The binder covers a face of the target made mostly of β-strands, along with the loops at their edges. The target is a signal transduction histidine kinase from Nonomuraea, possibly a single domain of it, and the binder is a 67-residue minibinder with two helices.

Target sequence: MRGGRSLAETLGEDLDEWSARTGITVETWALPDHDVPPRLADGIRRALREALANVERFSRPRVVSVAITVSPSGLRMTVADDGEGTGWELAGLRAVFAELGGRVSANHLPGQGTTLTGVVARAR

Starting binder: SIIKLTKEEKKEIKSYLIEPLDDIADKLDKALEEFGEDYSEEELEAKISNKLAKEWRKMKEKYRKAQ

Here is the predicted structure of the unmutated complex.
Amino acid sequence: MRGGRSLAETLGEDLDEWSARTGITVETWALPDHDVPPRLADGIRRALREALANVERFSRPRVVSVAITVSPSGLRMTVADDGEGTGWELAGLRAVFAELGGRVSANHLPGQGTTLTGVVARAR
Amino acid sequence: SIIKLTKEEKKEIKSYLIEPLDDIADKLDKALEEFGEDYSEEELEAKISNKLAKEWRKMKEKYRKAQ
């Protein structure tokens, strides 16, 4: 049973709902351990939604790994899957990270899957 | 499902996930200085991103064994 509505709990609920709907296993390696300003929280949730949409539409993996950290040095989001798809569409993710003042890239390693890395230095 | 990690393992993963923010920018600057006549900024950024993705995969495998 989930308790209150911290950012970590909200992101965890988003991941659980996505996993239940898609049948894709989510391995969660890190989530933010504190709340952040609403604009950043909304951006993180939008970015996660866009990343998971890419996984679902283009990678068809068995497992996706998620790590999201926020610290004084910034936000880092890593989403990695073990699928064989290569056709991620990054326009939505780039738009979200641009609004946050950051960058995003995705890299596919044949036979090993796709890894998205998004960063926002000094995210507030 | 959250991967169960010790306090020290969590610190190591956070260090990896946080420290590369500054490291990525520094590595790109150095690569542009050294290879900018041969490669575009996008090509060099992709090479750096590829290296980071491989390192992340290795770290995940290290800690999956502990599960």

Structures and outcomes alike are computed, not measured, with each effect reflecting how a model rates the interface. Substitutions are always in the binder, and the target's residues are marked as such.

## Trial 1: positions 3, 13 and 21

Does predicted binding survive Ile3 to Leu, Ile13 to Val and Leu21 to Val? Yes, such as it is, with little change. Neither the starting design nor this variant docks convincingly, so there are no contacts to compare. The starting design remains the current lead.

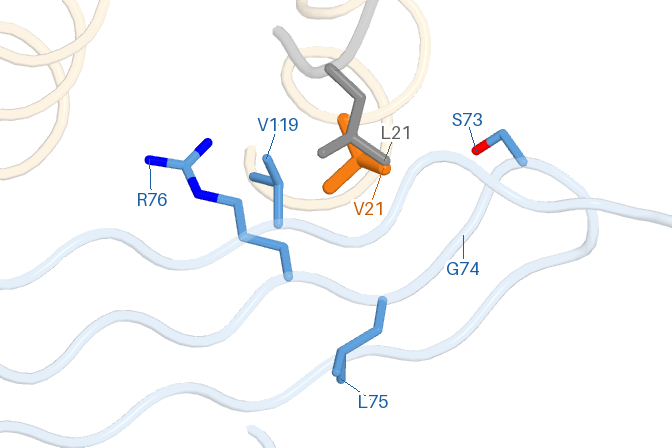
Leu21 to Val near target Ser73, Arg76 and Val119, with the old side chain gray, the new one orange and target residues blue. In every panel, a dashed line is a polar contact in that particular model; the text counts only contacts that most of the models share.

## Trial 2: position 57

Is the Arg57 to Leu variant a stronger or weaker predicted binder than the current lead? Neither; it is about equivalent. Removing this charge from the second helix leaves the placement uncertain, and the substitution is dropped.

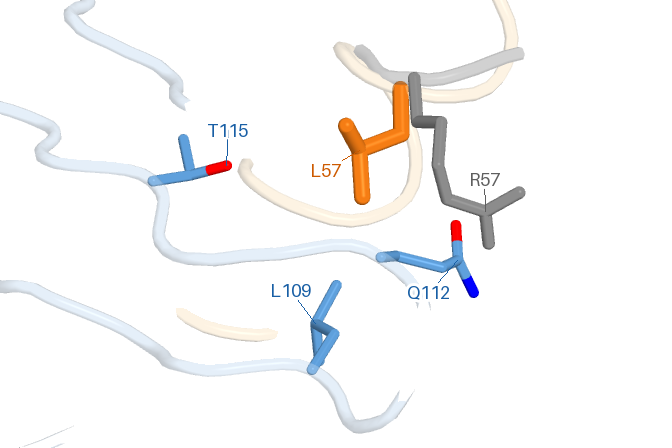
Arg57 to Leu near target Leu109, Gln112 and Thr115.

## Trial 3: position 20

Is Pro20 to Ser harmful or helpful? Helpful, the model suggests. The binder now takes a definite position, with Ser20 hydrogen-bonding to target Arg76. Proline lacks a backbone NH and disrupts helices, so serine may steady the first helix as well as supply a polar partner. This variant becomes the current lead.

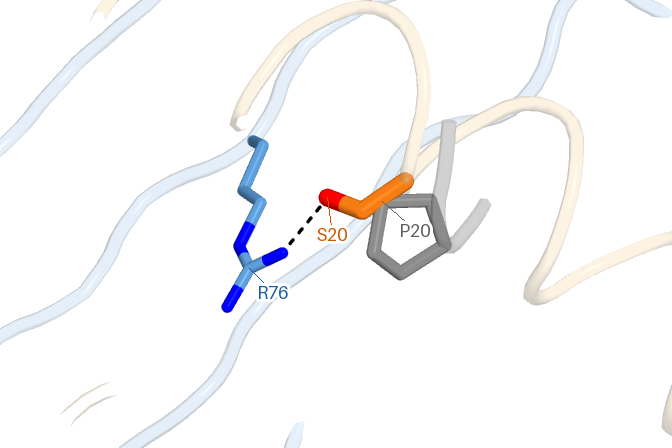
Pro20 to Ser beside target Arg76.

## Trial 4: positions 3, 13, 24 and 45

What is expected of Ile3 to Leu, Ile13 to Phe, Ile24 to Gln and Glu45 to Lys? Binding is likely much impaired, and no reliable placement remains. In the current lead, Ile3 and Ile13 rest against target Trp29, Ile24 grazes target Val119, and Glu45 forms a salt bridge with target Arg103. Lysine could repel that arginine, but the causes cannot be separated. All four are discarded.

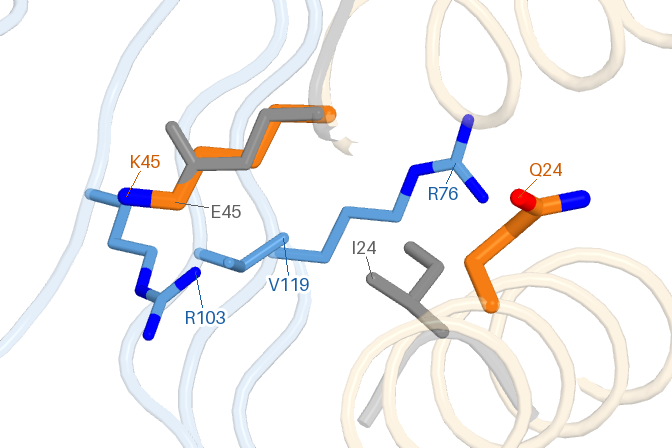
Glu45 to Lys and Ile24 to Gln, overlaid on the earlier pose, near target Arg76, Arg103 and Val119.

## Trial 5: position 56

How does Trp56 to Phe change predicted binding? It boosts it. Phenylalanine keeps the contacts with target Trp29, Ala67 and Thr78 and adds target Ser65 and Ala80. The smaller ring may seat better among these mostly short side chains. Nearby, binder Met59 reaches target Trp29, although binder Asn50 loses a hydrogen bond to target Asn107. Phe56 is kept.

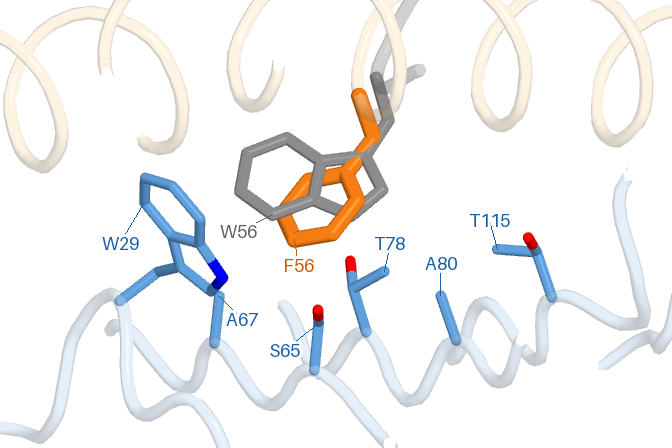
Trp56 to Phe among target Trp29, Ser65, Ala67, Thr78 and Ala80.

## Trial 6: positions 1, 14, 17 and 53

With Ser1 to Asn, Lys14 to Ser, Leu17 to Gln and Ala53 to Val, is the variant predicted to bind less well? Yes, far less well, with no dependable docking. Ser1 had bonded to the backbone of target Thr28, Lys14 paired with target Asp33, Leu17 lay against target Thr69 and Arg76, and Ala53 met target Thr115. Lost charge, added polarity or crowding could each contribute. The current lead stays.

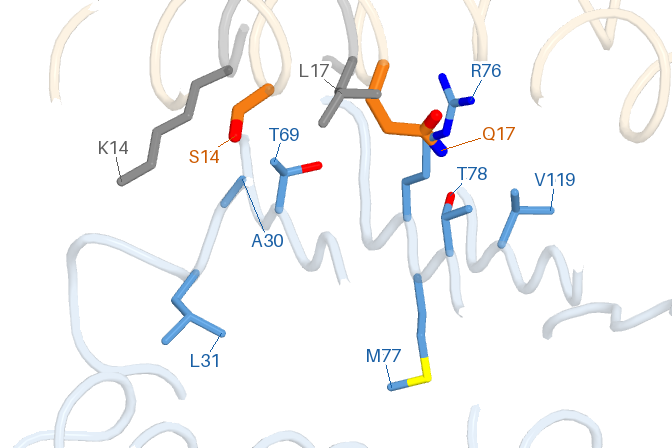
Leu17 to Gln and Lys14 to Ser, overlaid on the earlier pose, near target Leu31, Thr69 and Arg76.

## Trial 7: position 22

Does predicted binding survive Asp22 to Asn intact? No, it weakens. Aspartate hydrogen-bonds to target Ser73, whereas asparagine bonds to target Thr69 and touches target Arg76. The binder shifts, gaining contacts with target Trp29 but losing those of its first two residues with target Thr25 and Thr28. The carboxylate may help hold the alignment, and Asp22 stays.

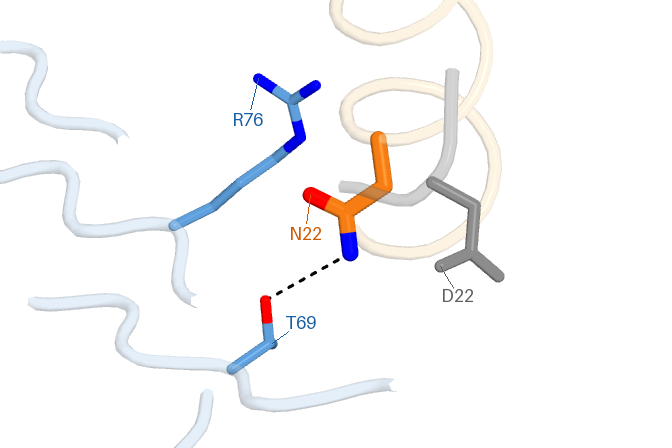
Asp22 to Asn near target Thr69 and Arg76, with the old binder overlaid on the new pose.

## Trial 8: positions 41, 49 and 64

Do Glu41 to Gln, Ser49 to Lys and Arg64 to Met make a stronger or weaker predicted binder? A much weaker one, which the model cannot place with confidence. The changes remove the charges that paired Glu41 with target Arg103 and Arg64 with target Glu27. They also put a long cation where serine bonded to target Ser105. Any of these might matter, and none is kept.

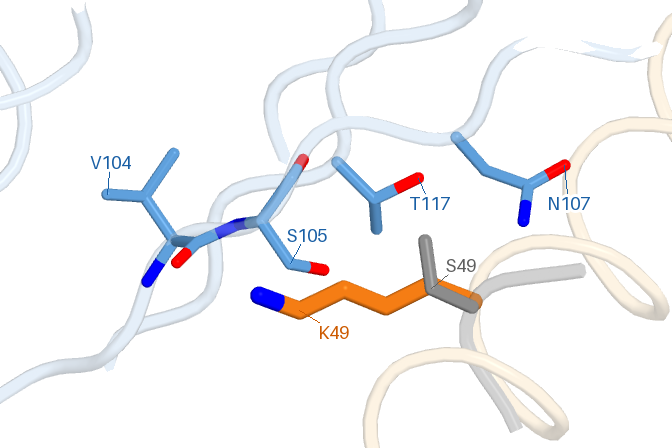
Ser49 to Lys, overlaid on the earlier pose, near target Val104, Ser105, Asn107 and Thr117.

## Trial 9: positions 21, 49 and 54

Are Leu21 to Val, Ser49 to Leu and Lys54 to Gln harmful or helpful? Helpful, by the prediction. Leu49 trades a hydrogen bond to target Ser105 for broad contact across target Arg103 to Ser105, Thr117 and Val119, while binder Asn50 takes over that bond. Val21 keeps target Ser73 and reaches target Ala121, leaving target Gly74 and Val119. Gln54 only brushes target Leu109, where lysine lay closer. Added nonpolar coverage is a plausible reason, though no substitution is isolated. All three carry forward.

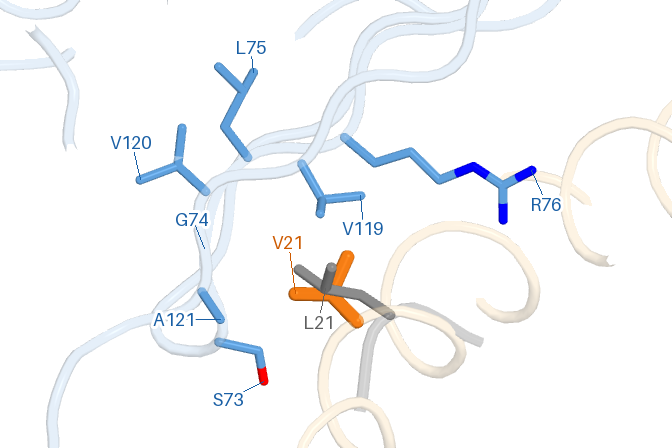
Leu21 to Val near target Ser73, Gly74, Val119 and Ala121.

## Trial 10: positions 45 and 52

What is expected of Glu45 to Asp with Leu52 to Met? Binding is likely improved. The shorter acid retains the salt bridge to target Arg103. Methionine preserves leucine's contacts with target Arg76 and Thr117 and extends to target Val119, perhaps because its flexible chain follows the surface better. The pair joins the current lead.

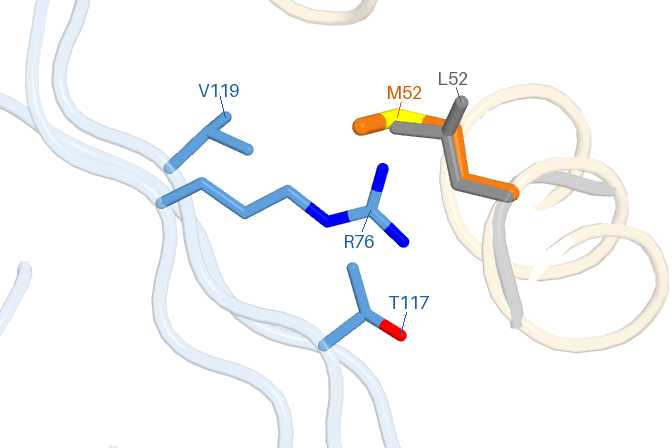
Leu52 to Met near target Arg76, Thr117 and Val119.

## Trial 11: positions 24, 45, 46 and 58

How do Ile24 to Phe, Asp45 to Glu, Ala46 to Glu and Lys58 to Glu change predicted binding? They boost it. Position 24 still meets target Val119, position 45 still pairs with target Arg103, position 46 still skims target Ser105, and position 58 has no lasting partner. Binder Phe56 loses touch with target Ser65. These contacts do not explain the gain. All four are adopted.

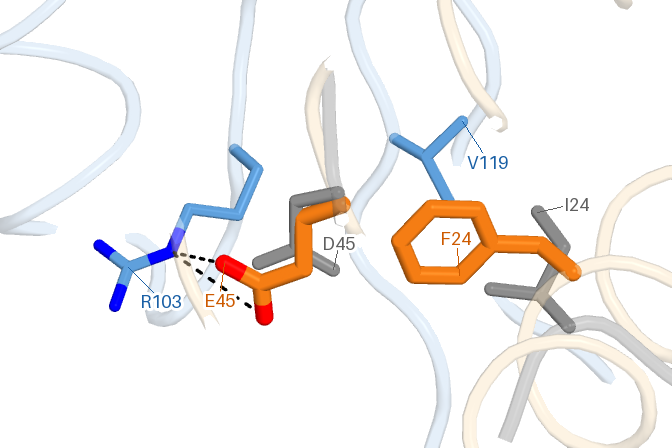
Asp45 to Glu and Ile24 to Phe near target Arg103 and Val119.

## Trial 12: positions 18, 21 and 45

With Ile18 to Val, Val21 to Glu and Glu45 to Leu, is the variant predicted to bind less well? Yes, far less well. Val18 keeps target Ser71 but loses target Thr69. Glu21 bonds to target Ser71 and abandons the nonpolar target Val119 and Ala121. Leu45 touches target Arg103 but cannot form a salt bridge. A misplaced charge and a missing one are both plausible causes. The set is rejected.

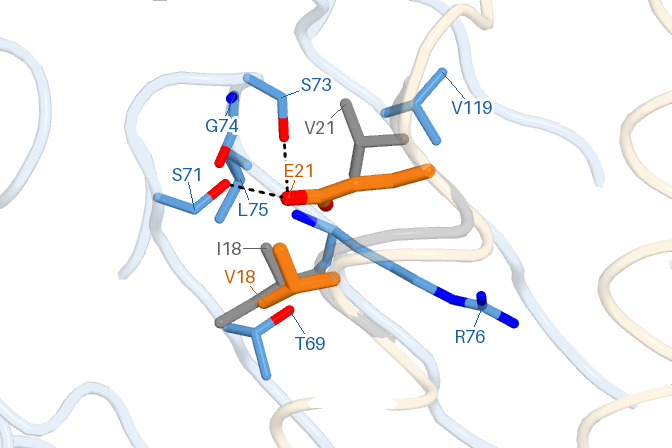
Val21 to Glu and Ile18 to Val near target Thr69, Ser71, Arg76 and Val119.

## Trial 13: position 3

Does predicted binding survive Ile3 to Leu intact? Yes, intact. In the N-terminal loop, leucine still lies against target Glu27 and Trp29, though the backbone hydrogen bond to that glutamate disappears. Either isomer seems to cover the spot adequately, and Ile3 stays.

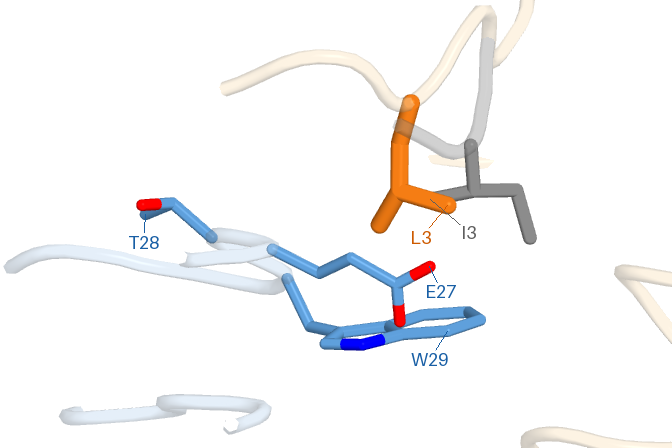
Ile3 to Leu beside target Glu27, Thr28 and Trp29.

## Trial 14: positions 18 and 31

Do Ile18 to Val and Ala31 to Leu make a stronger or weaker predicted binder? Neither; it binds equivalently. Valine here retains target Thr69 and Ser71, and position 31 has no consistent target contact with either side chain. Binder Asn50 loses its bond to target Ser105 at no evident cost. The current lead is unchanged.

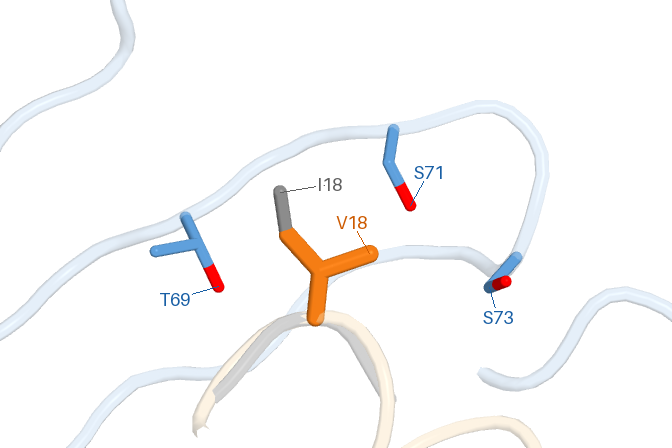
Ile18 to Val near target Thr69, Ser71 and Ser73.

## Trial 15: positions 3 and 63

Are Ile3 to Leu and Tyr63 to Ile harmful or helpful? Neither, as modelled. Leu3 behaves as before, and Ile63 touches target Trp29 just as tyrosine does, suggesting that this contact needs no aromatic ring. Neither is retained.

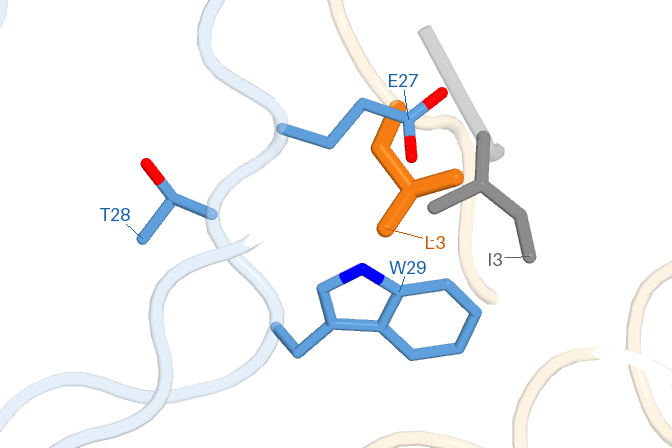
Ile3 to Leu next to target Glu27, Thr28 and Trp29.

## Trial 16: positions 1 and 17

What is expected of Ser1 to Tyr with Leu17 to Val? Binding is likely much impaired. Where serine hardly reached target Glu27, Tyr1 contacts target Thr25 and Glu27 and forms backbone hydrogen bonds with target Val26 and Thr28. Val17 keeps target Thr69 and Arg76, but binder Lys14 loses its bond to the backbone of target Leu31. The contacts leave so large a drop unexplained, although valine's poorer helix propensity could contribute. Both are dropped.

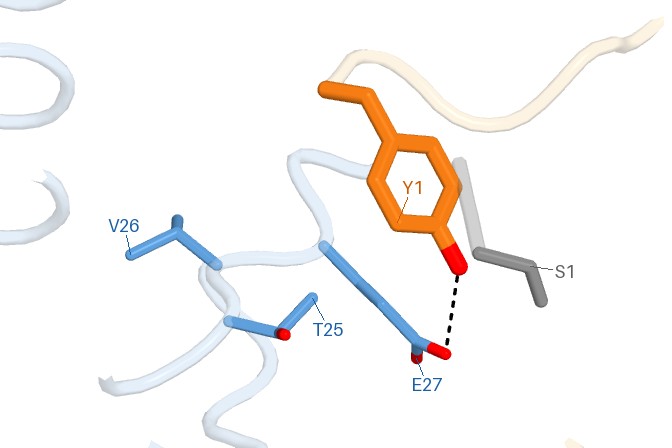
Ser1 to Tyr near target Thr25, Val26 and Glu27, with the old binder overlaid on the new pose.

## Trial 17: position 18

How does Ile18 to Val alone change predicted binding? It leaves it about as is. The shorter side chain keeps target Ser71 and loses target Thr69. This suggests that the setback in trial 12 came from position 21, position 45 or both. Ile18 stays.

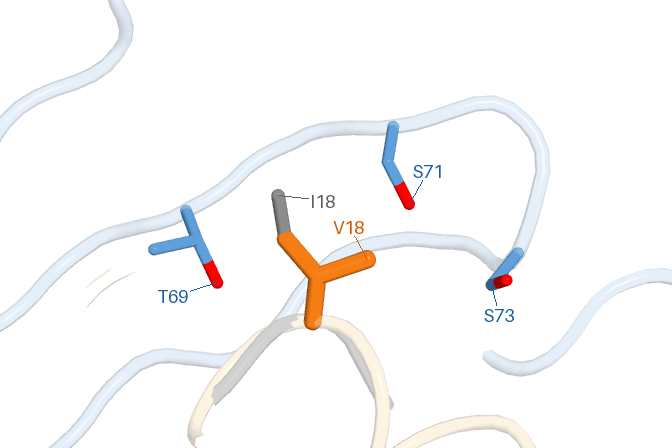
Ile18 to Val beside target Thr69, Ser71 and Ser73.

## Trial 18: positions 13 and 19

With Ile13 to Val and Glu19 to Asp, is the variant predicted to bind less well? No, about as well. Valine still reaches target Trp29, and neither acid at position 19 engages the target persistently. The current lead stands.

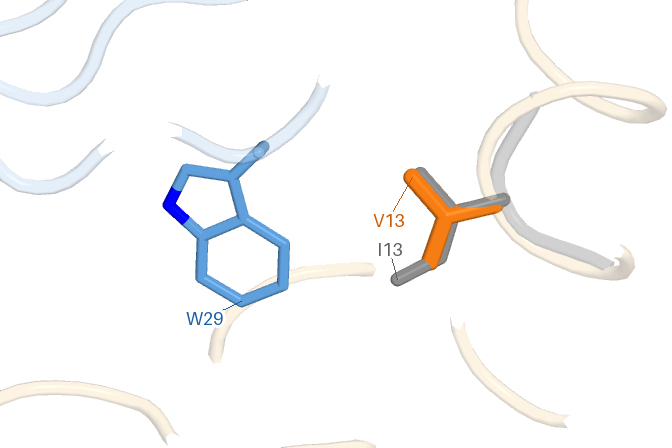
Ile13 to Val beside target Trp29.

## Trial 19: position 13

Does predicted binding survive Ile13 to Val alone? Yes, intact. Contact with target Trp29 persists, so isoleucine's extra carbon seems dispensable. A new salt bridge between binder Asp26 and target Arg124 brings no clear benefit, and Ile13 stays.

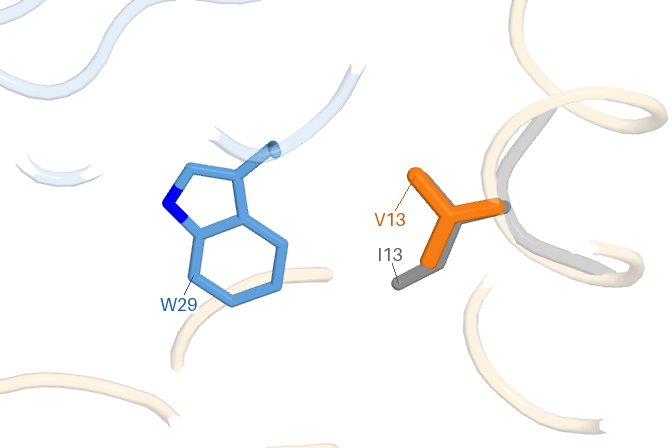
Ile13 to Val next to target Trp29.

## What the predictions favor

The best design is the one from trial 11, with a confidently modelled interface and far better predicted binding than the start. It carries Ser20, Val21, Phe24, Glu46, Leu49, Met52, Gln54, Phe56 and Glu58.

Final binder: SIIKLTKEEKKEIKSYLIESVDDFADKLDKALEEFGEDYSEEELEEKILNKMAQEFREMKEKYRKAQ

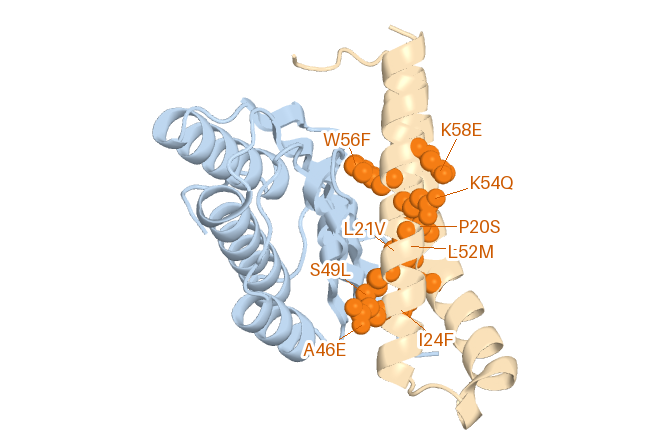
The final complex, with the target pale blue, the binder pale orange and side chains that differ from the start as orange spheres.

The predictions favor nonpolar coverage of two target patches. Around target Trp29, binder Phe56 outperforms tryptophan and is joined by Ile3, Ile13, Met59 and Tyr63; positions 3, 13 and 63 accept other aliphatic side chains. Around target Val119 sit binder Val21, Phe24, Leu49 and Met52, each introduced alongside other changes.

Polar anchors complete the interface. Binder Ser20, in place of proline, bonds to target Arg76, and binder Asp22, preferred over asparagine, bonds to target Ser73. Either acid at binder position 45 pairs with target Arg103, while binder Lys14 and Arg64 pair with target Asp33 and Glu27.

The predictions argue against removing those charges, putting glutamate at binder position 21 or lysine at 49, or replacing binder Ser1 and Leu17, though these warnings all come from combined substitutions. Extra contacts at the binder's N-terminus are no guarantee of better predicted binding.